Mutating an antibody Fv against a Cds6 C-terminal domain-containing protein

An arginine on a helix, long and positively charged, shares a patch of surface with tyrosine-bearing strands in the Cds6 C-terminal domain-containing protein of Thiosulfativibrio zosterae, the target here.

The target sequence, possibly one domain of the protein: MLSMKSSVSKEVADAMIASQTYRSNNACQKAELTFDFWRYAWMTKKVDLYLAQYAPDFASENMSHAAWKALRAERINAPKGYIWIGAENKTWSNNAKQYQVTFKQNYKSNLYQDTVIKTLVFEDIGGKCLITKELVISS

The starting Fv: VH: EVQLVQSGAEVKKPGESLRISCKGSGYNFTNHDHTWVRQMPGKGLEWMGRIQPNESEANYSPSFQGHVTISADKSISTAYLQWSSLKASDTAMYYCARRGPDFDYYREYWGQGTLVTVSS VL: DIQMTQSPSSLSASVGDRVTITCRASQSSIGSRNWYQQKPGKAPKLLIYAASILQSGVPSRFSGSGSGTDFTLTISSLQPEDFATYYCQQMNSDGLYTFGQGTKVEIK

A model of the two together, with the target as the first chain:
Amino acid sequence: MLSMKSSVSKEVADAMIASQTYRSNNACQKAELTFDFWRYAWMTKKVDLYLAQYAPDFASENMSHAAWKALRAERINAPKGYIWIGAENKTWSNNAKQYQVTFKQNYKSNLYQDTVIKTLVFEDIGGKCLITKELVISS
Amino acid sequence: EVQLVQSGAEVKKPGESLRISCKGSGYNFTNHDHTWVRQMPGKGLEWMGRIQPNESEANYSPSFQGHVTISADKSISTAYLQWSSLKASDTAMYYCARRGPDFDYYREYWGQGTLVTVSS
Amino acid sequence: DIQMTQSPSSLSASVGDRVTITCRASQSSIGSRNWYQQKPGKAPKLLIYAASILQSGVPSRFSGSGSGTDFTLTISSLQPEDFATYYCQQMNSDGLYTFGQGTKVEIK
Repeated sequence: MLSMKSSVSKEVADAMIASQTYRSNNACQKAELTFDFWRYAWMTKKVDLYLAQYAPDFASENMSHAAWKALRAERINAPKGYIWIGAENKTWSNNAKQYQVTFKQNYKSNLYQDTVIKTLVFEDIGGKCLITKELVISS
Repeated sequence: EVQLVQSGAEVKKPGESLRISCKGSGYNFTNHDHTWVRQMPGKGLEWMGRIQPNESEANYSPSFQGHVTISADKSISTAYLQWSSLKASDTAMYYCARRGPDFDYYREYWGQGTLVTVSS
Repeated sequence: DIQMTQSPSSLSASVGDRVTITCRASQSSIGSRNWYQQKPGKAPKLLIYAASILQSGVPSRFSGSGSGTDFTLTISSLQPEDFATYYCQQMNSDGLYTFGQGTKVEIK
């Protein structure tokens, strides 16, 4: 079983290894894990875990960080029981240290439901892949 | 731009039926809650109920449960408020409003209101 | 259900005055605590949500505070455009809202 890989030069192999090492030194090589924790925390109403996926001073436009945290905590805690967050047609991209995903988000709880197009932007902050932008487009 | 345009003023007699409408445009109608609010002449605001167009049933304030019907027609992006038998006490201004998405839930838009007058 | 009582029902004030309106709910709620402004012939306008968060475009002279059953709207220095009726609102755990009876702020 073999190995056509023997045709790869040492120089090319070293570059591939360096590229892999370079990627593993950026926390957002695991950005989908941050996305999955973000969605899981929202659905299970684990507010602290949800907020932990965001950058320390994150806020929506026209809000302080504290006001944004209070709003998100209220929105997550208010529904009874389960919150459903569907994510369809995820498209991942990256640009230097920024990773982002654009997707169709379906939200449903006993209080409210909607569908939007959302983009989350992730950055490596202190060795953690954290959300630094949350952009919503009504479709 | 997001707009909610309500049907025109109504003058009715007690016992008649009525359906008033609220047509949304500039957004995806089925992605949002829609709310009805009553304001009797010279009185305060009263929250009547809500409907999410993808759901089969509306949610009502206890004061309005069984007295009105809230519904929606997704094909024409329109919410409705309906009475099977009007009373003089139904004389009021009726507003519809739309909630924002979960990220921006409190970004509301309001209709212009529909005045309903019920008198003999 | 939650009953909302505003205090006072009306008040007279002058431009520049500090105005405080209080709202008491019959039950504590985990839902939003909102304040609305309404001018004659107009639909209500949301000023404050989640007790203290100003809606986009609302002047900083408006502020809100409180938790549990009691919350307050303050206008630090009344302007001519602030003469209106103000309503508190709260959501219960079933997603149903209730307005207070309103506070009319009139020019002295």

Every structure and effect on binding below comes from computation, with nothing measured in an experiment. Antibody residues are marked heavy or light and numbered sequentially along each chain. Each variant is made from the parent sequence, meaning the best design so far.

Heavy D33N together with light G31K is predicted to bind far more tightly than the start, which has no reliable placement on the target. Heavy Asn33, in CDR-H1, hydrogen-bonds to the backbone of target Gln113, while light Lys31, in CDR-L1, rests against target Ala78. An amide can donate a hydrogen bond where a carboxylate cannot, but neither mutation can be credited alone. Both are carried forward.

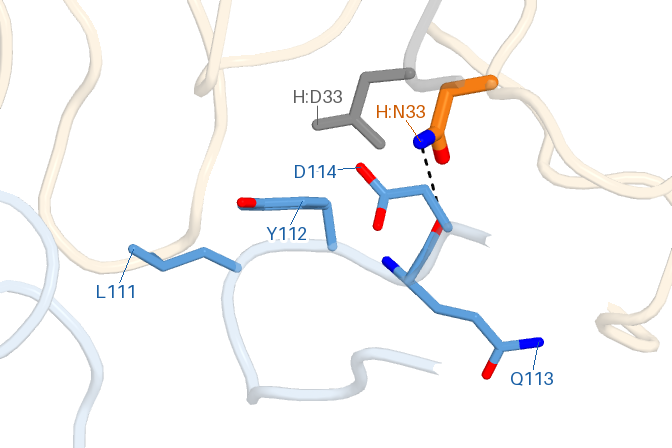
Heavy D33N near target Tyr112, Gln113 and Asp114, with the old side chain gray, the new one orange and target residues blue. The close-ups each come from a single predicted structure, whose polar contacts are dashed; the description keeps to bonds found in a majority of the models.

With light Y49N, computed binding drops sharply. This framework tyrosine only grazes target Met63 and Arg75, yet with asparagine the complex is no longer well defined. Such faint contacts don't explain the loss.

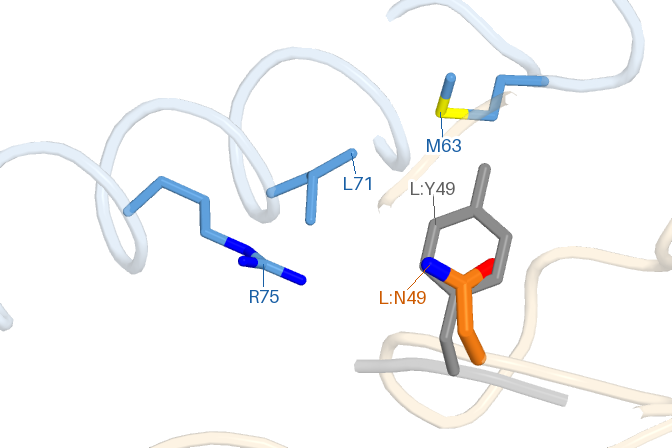
Light Y49N beside target Met63, Leu71 and Arg75.

Pairing heavy P101W with light A50K is expected to hurt badly. Heavy Pro101, in CDR-H3, lies against target Tyr112, and light Ala50, in CDR-L2, brushes target Leu71 and Glu74. The variant cannot be placed with confidence, perhaps because one or both larger side chains crowd the interface.

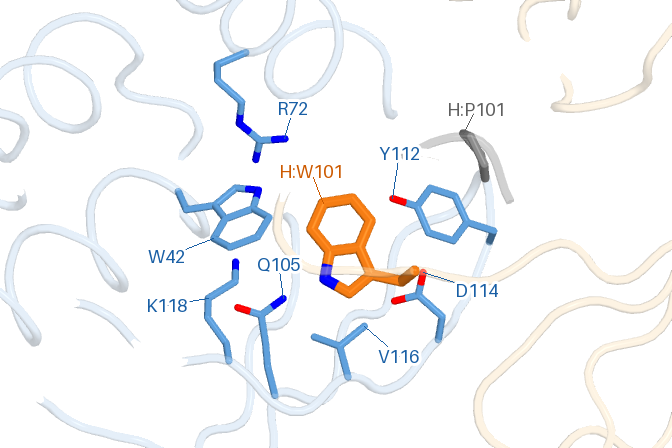
Heavy P101W laid onto the earlier pose, near target Tyr112, Asp114 and Val116.

Heavy E55Y plus heavy D102W is much less likely to bind, by the model. In the parent sequence, heavy Glu55 in CDR-H2 leans on target Gln113, and heavy Asp102 in CDR-H3 just reaches target Arg75 and Tyr112. Trading both acids for aromatics leaves no dependable binding mode, and either could be responsible.

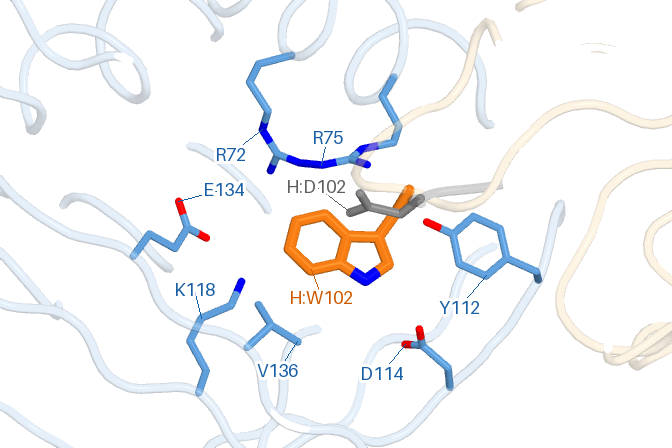
Heavy D102W among target Arg75, Tyr112, Asp114 and their neighbors.

Light S93R greatly reduces predicted binding. The CDR-L3 serine hydrogen-bonds through its backbone to target Asn110, whereas the arginine variant has no settled position. Arginine has the same backbone, so its size or charge is the likely problem.

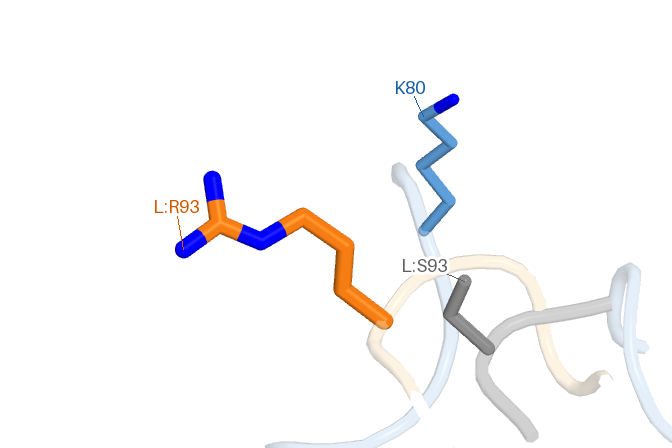
Light S93R next to target Lys80.

Heavy N54H, in CDR-H2, is predicted to bind far more weakly. The asparagine hardly meets target Gln113, so its contacts don't show why histidine leaves the whole placement uncertain.

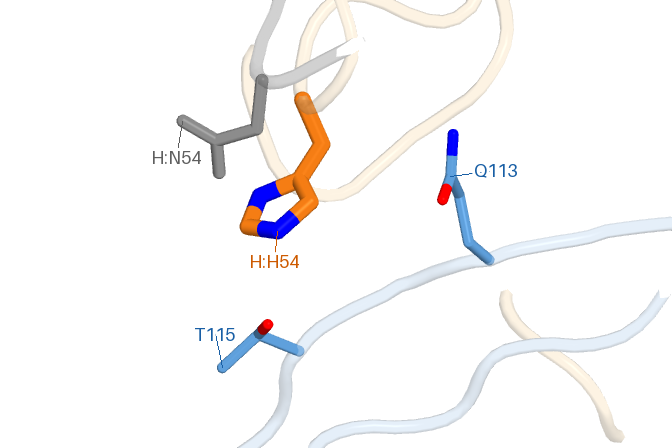
Heavy N54H with target Gln113 and Thr115.

Light S93M sends computed binding steeply down. The arrangement that includes the serine's backbone bond to target Asn110 gives way to an unreliable one. Since neutral methionine fares like arginine, charge alone is an unlikely cause, and this position may need a small residue.

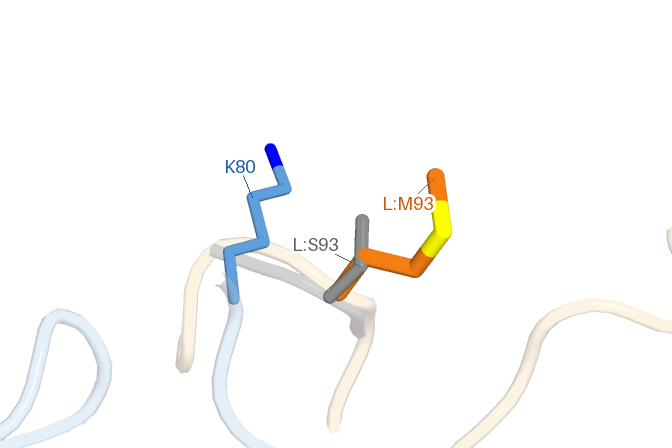
Light S93M laid onto the earlier pose, beside target Lys80.

Heavy N33K is expected to hurt a great deal. Asparagine bonds to the backbone of target Gln113, but lysine yields no trustworthy complex. A short, neutral amide plausibly fits against this strand better than a long, charged chain.

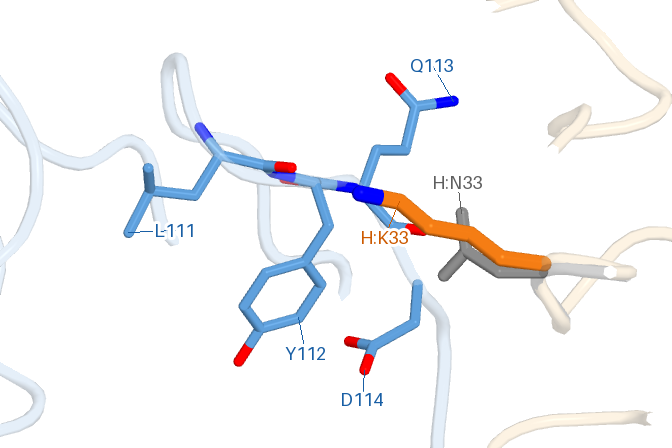
Heavy N33K laid onto the earlier pose, near target Leu111 through Asp114.

Light S32E greatly improves predicted binding. The CDR-L1 serine has no consistent contact, while glutamate lies along target Arg75 and forms a salt bridge with it, apparently supplying both reach and opposite charge. Heavy Asp102 also gains contact with target Tyr107, a hydrogen bond to target Tyr112 and a backbone bond to target Asp114. In exchange, heavy Asn31 loses its bond to the backbone of target Ser139, and light Arg33 its salt bridge to target Glu74. The mutation joins the parent sequence.

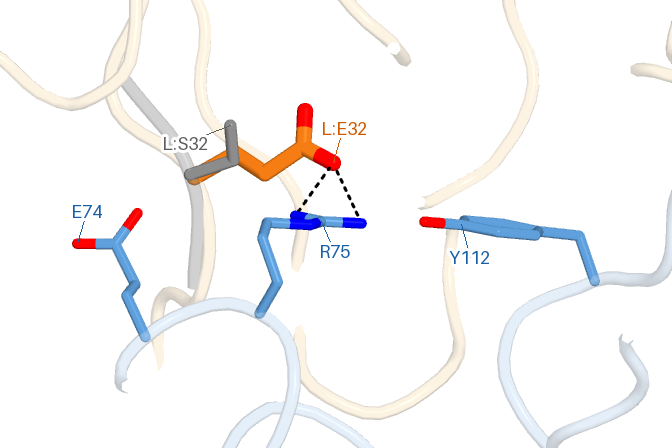
Light S32E with target Glu74, Arg75 and Tyr112.

Heavy R99Y, in CDR-H3, makes binding much less likely in the model. Neither side chain touches the target steadily, so the effect is probably indirect, through the loop's shape. Heavy Pro101 moves its contact from target Val116 to Tyr112, and heavy Asp102 loses both its salt bridge to target Arg75 and its contact with target Tyr107. Heavy Asn31 regains its bond to target Ser139, which does not compensate.

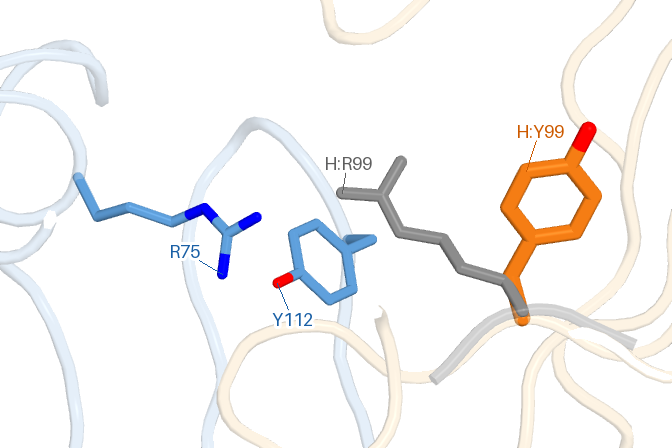
Heavy R99Y near target Arg75 and Tyr112.

Combining heavy E55R and heavy F103Y lowers computed binding by a wide margin. Heavy Glu55 hydrogen-bonds to target Gln113, whereas the arginine bonds to the backbone of target Ser109. Either ring at heavy 103 sits against target Val136. The antibody shifts, and heavy Asn31 and Asn33 lose their bonds to the backbone of target Thr115 and Gln113. That loss may be the cost, though it can't be assigned to one mutation.

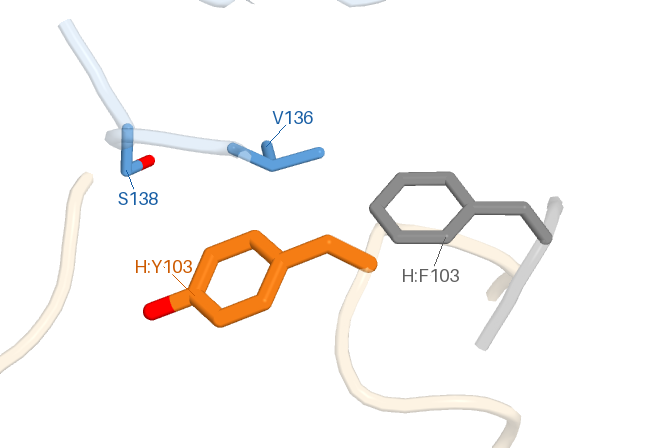
Heavy F103Y near target Val136 and Ser138, with the old binder laid onto the new pose.

Heavy F103Q is expected to help. The CDR-H3 phenylalanine's contact with target Val136 is replaced by hydrogen bonds to target Lys118 and Glu134. Glutamine can both accept and donate, which likely suits this oppositely charged pair. Heavy His32 also settles against target Ser138 and bonds to its backbone. This mutation is kept.

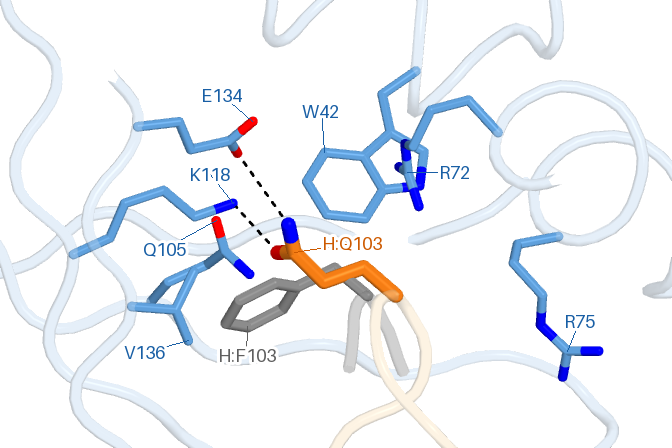
Heavy F103Q among target Trp42, Lys118, Glu134 and Val136.

Heavy D102W, now on its own, is predicted to bind more weakly. Tryptophan keeps the backbone bonds to target Arg75 and Asp114 and spreads over target Arg75, Ala78, Pro79, Leu111 and Tyr112. However, it gives up aspartate's salt bridge to target Arg75 and hydrogen bonds to target Tyr107 and Tyr112, and heavy Glu55 loses its bond to target Gln113. Broader packing seems a poor trade for these polar interactions.

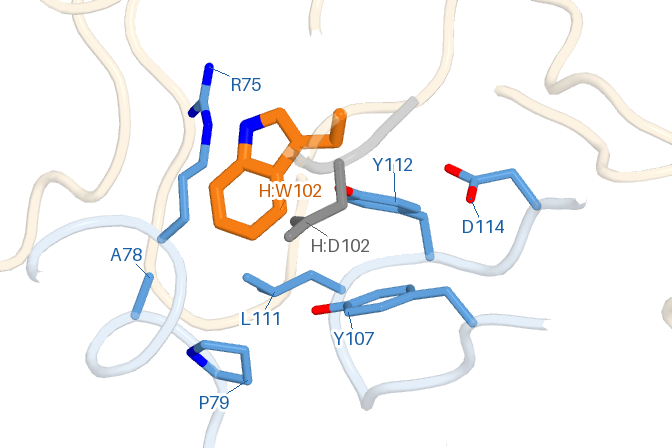
Heavy D102W with target Arg75, Ala78, Pro79, Tyr107 and Tyr112.

For light Y49R, predicted binding is severely reduced. The tyrosine now rests on target Leu71, while arginine finds no lasting partner. The antibody shifts, gaining a salt bridge from heavy Asp104 to target Arg72 but parting heavy His32 from target Ser138 and heavy Arg50 from target Tyr112. Together with the asparagine result, this suggests that the ring helps orient the Fv.

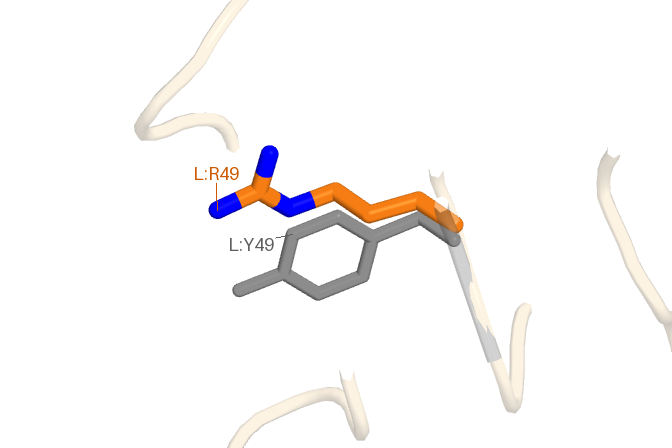
Light Y49R with the old binder laid onto the new pose and no target residue close enough to draw.

Heavy Y106F leaves predicted binding about unchanged. The CDR-H3 tyrosine touches target Met63 and phenylalanine makes no steady contact, so that interaction appears to matter little. The parent sequence keeps tyrosine.

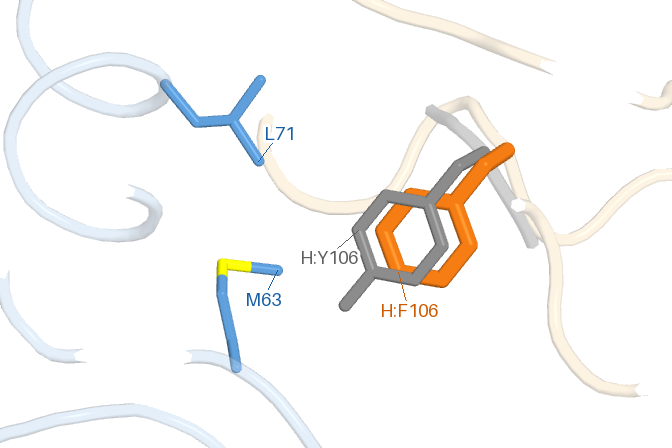
Heavy Y106F near target Met63 and Leu71.

Computed binding goes down with light K31L. Lysine and leucine both lie against target Ala78, so the contacts don't account for the difference.

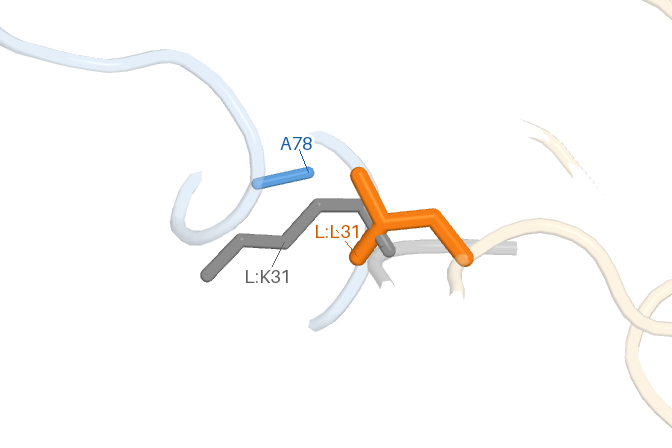
Light K31L beside target Ala78.

The best design overall carries heavy D33N, heavy F103Q, light G31K and light S32E. It has a confidently modelled interface and is predicted to bind far more tightly than the start.

Its sequence: VH: EVQLVQSGAEVKKPGESLRISCKGSGYNFTNHNHTWVRQMPGKGLEWMGRIQPNESEANYSPSFQGHVTISADKSISTAYLQWSSLKASDTAMYYCARRGPDQDYYREYWGQGTLVTVSS VL: DIQMTQSPSSLSASVGDRVTITCRASQSSIKERNWYQQKPGKAPKLLIYAASILQSGVPSRFSGSGSGTDFTLTISSLQPEDFATYYCQQMNSDGLYTFGQGTKVEIK

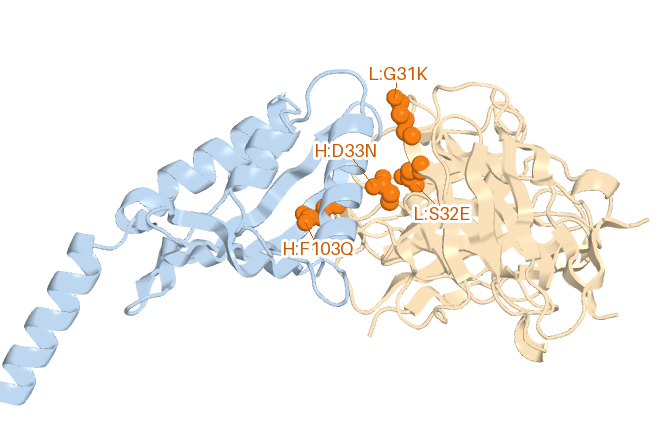
The final complex, with the target pale blue, the antibody pale orange and the side chains that differ from the start as orange spheres.

The predictions favor a binder that meets target Arg75 with acids: glutamate at light 32 and aspartate at heavy 102, which also bonds to target Tyr107 and Tyr112. They favor amides along the strands, with heavy Asn33 at the backbone of target Gln113 and heavy Gln103 at target Lys118 and Glu134, alongside the backbone pairing of heavy Asn31 with target Thr115. Around that core, they prefer tyrosine at light 49 against target Leu71, a small serine at light 93, lysine at light 31, asparagine at heavy 54 and arginine at heavy 99. They argue against long side chains at heavy 33 or light 93, against trading heavy Asp102's polar bonds for bulk, and against assuming that a residue with little target contact is free to change.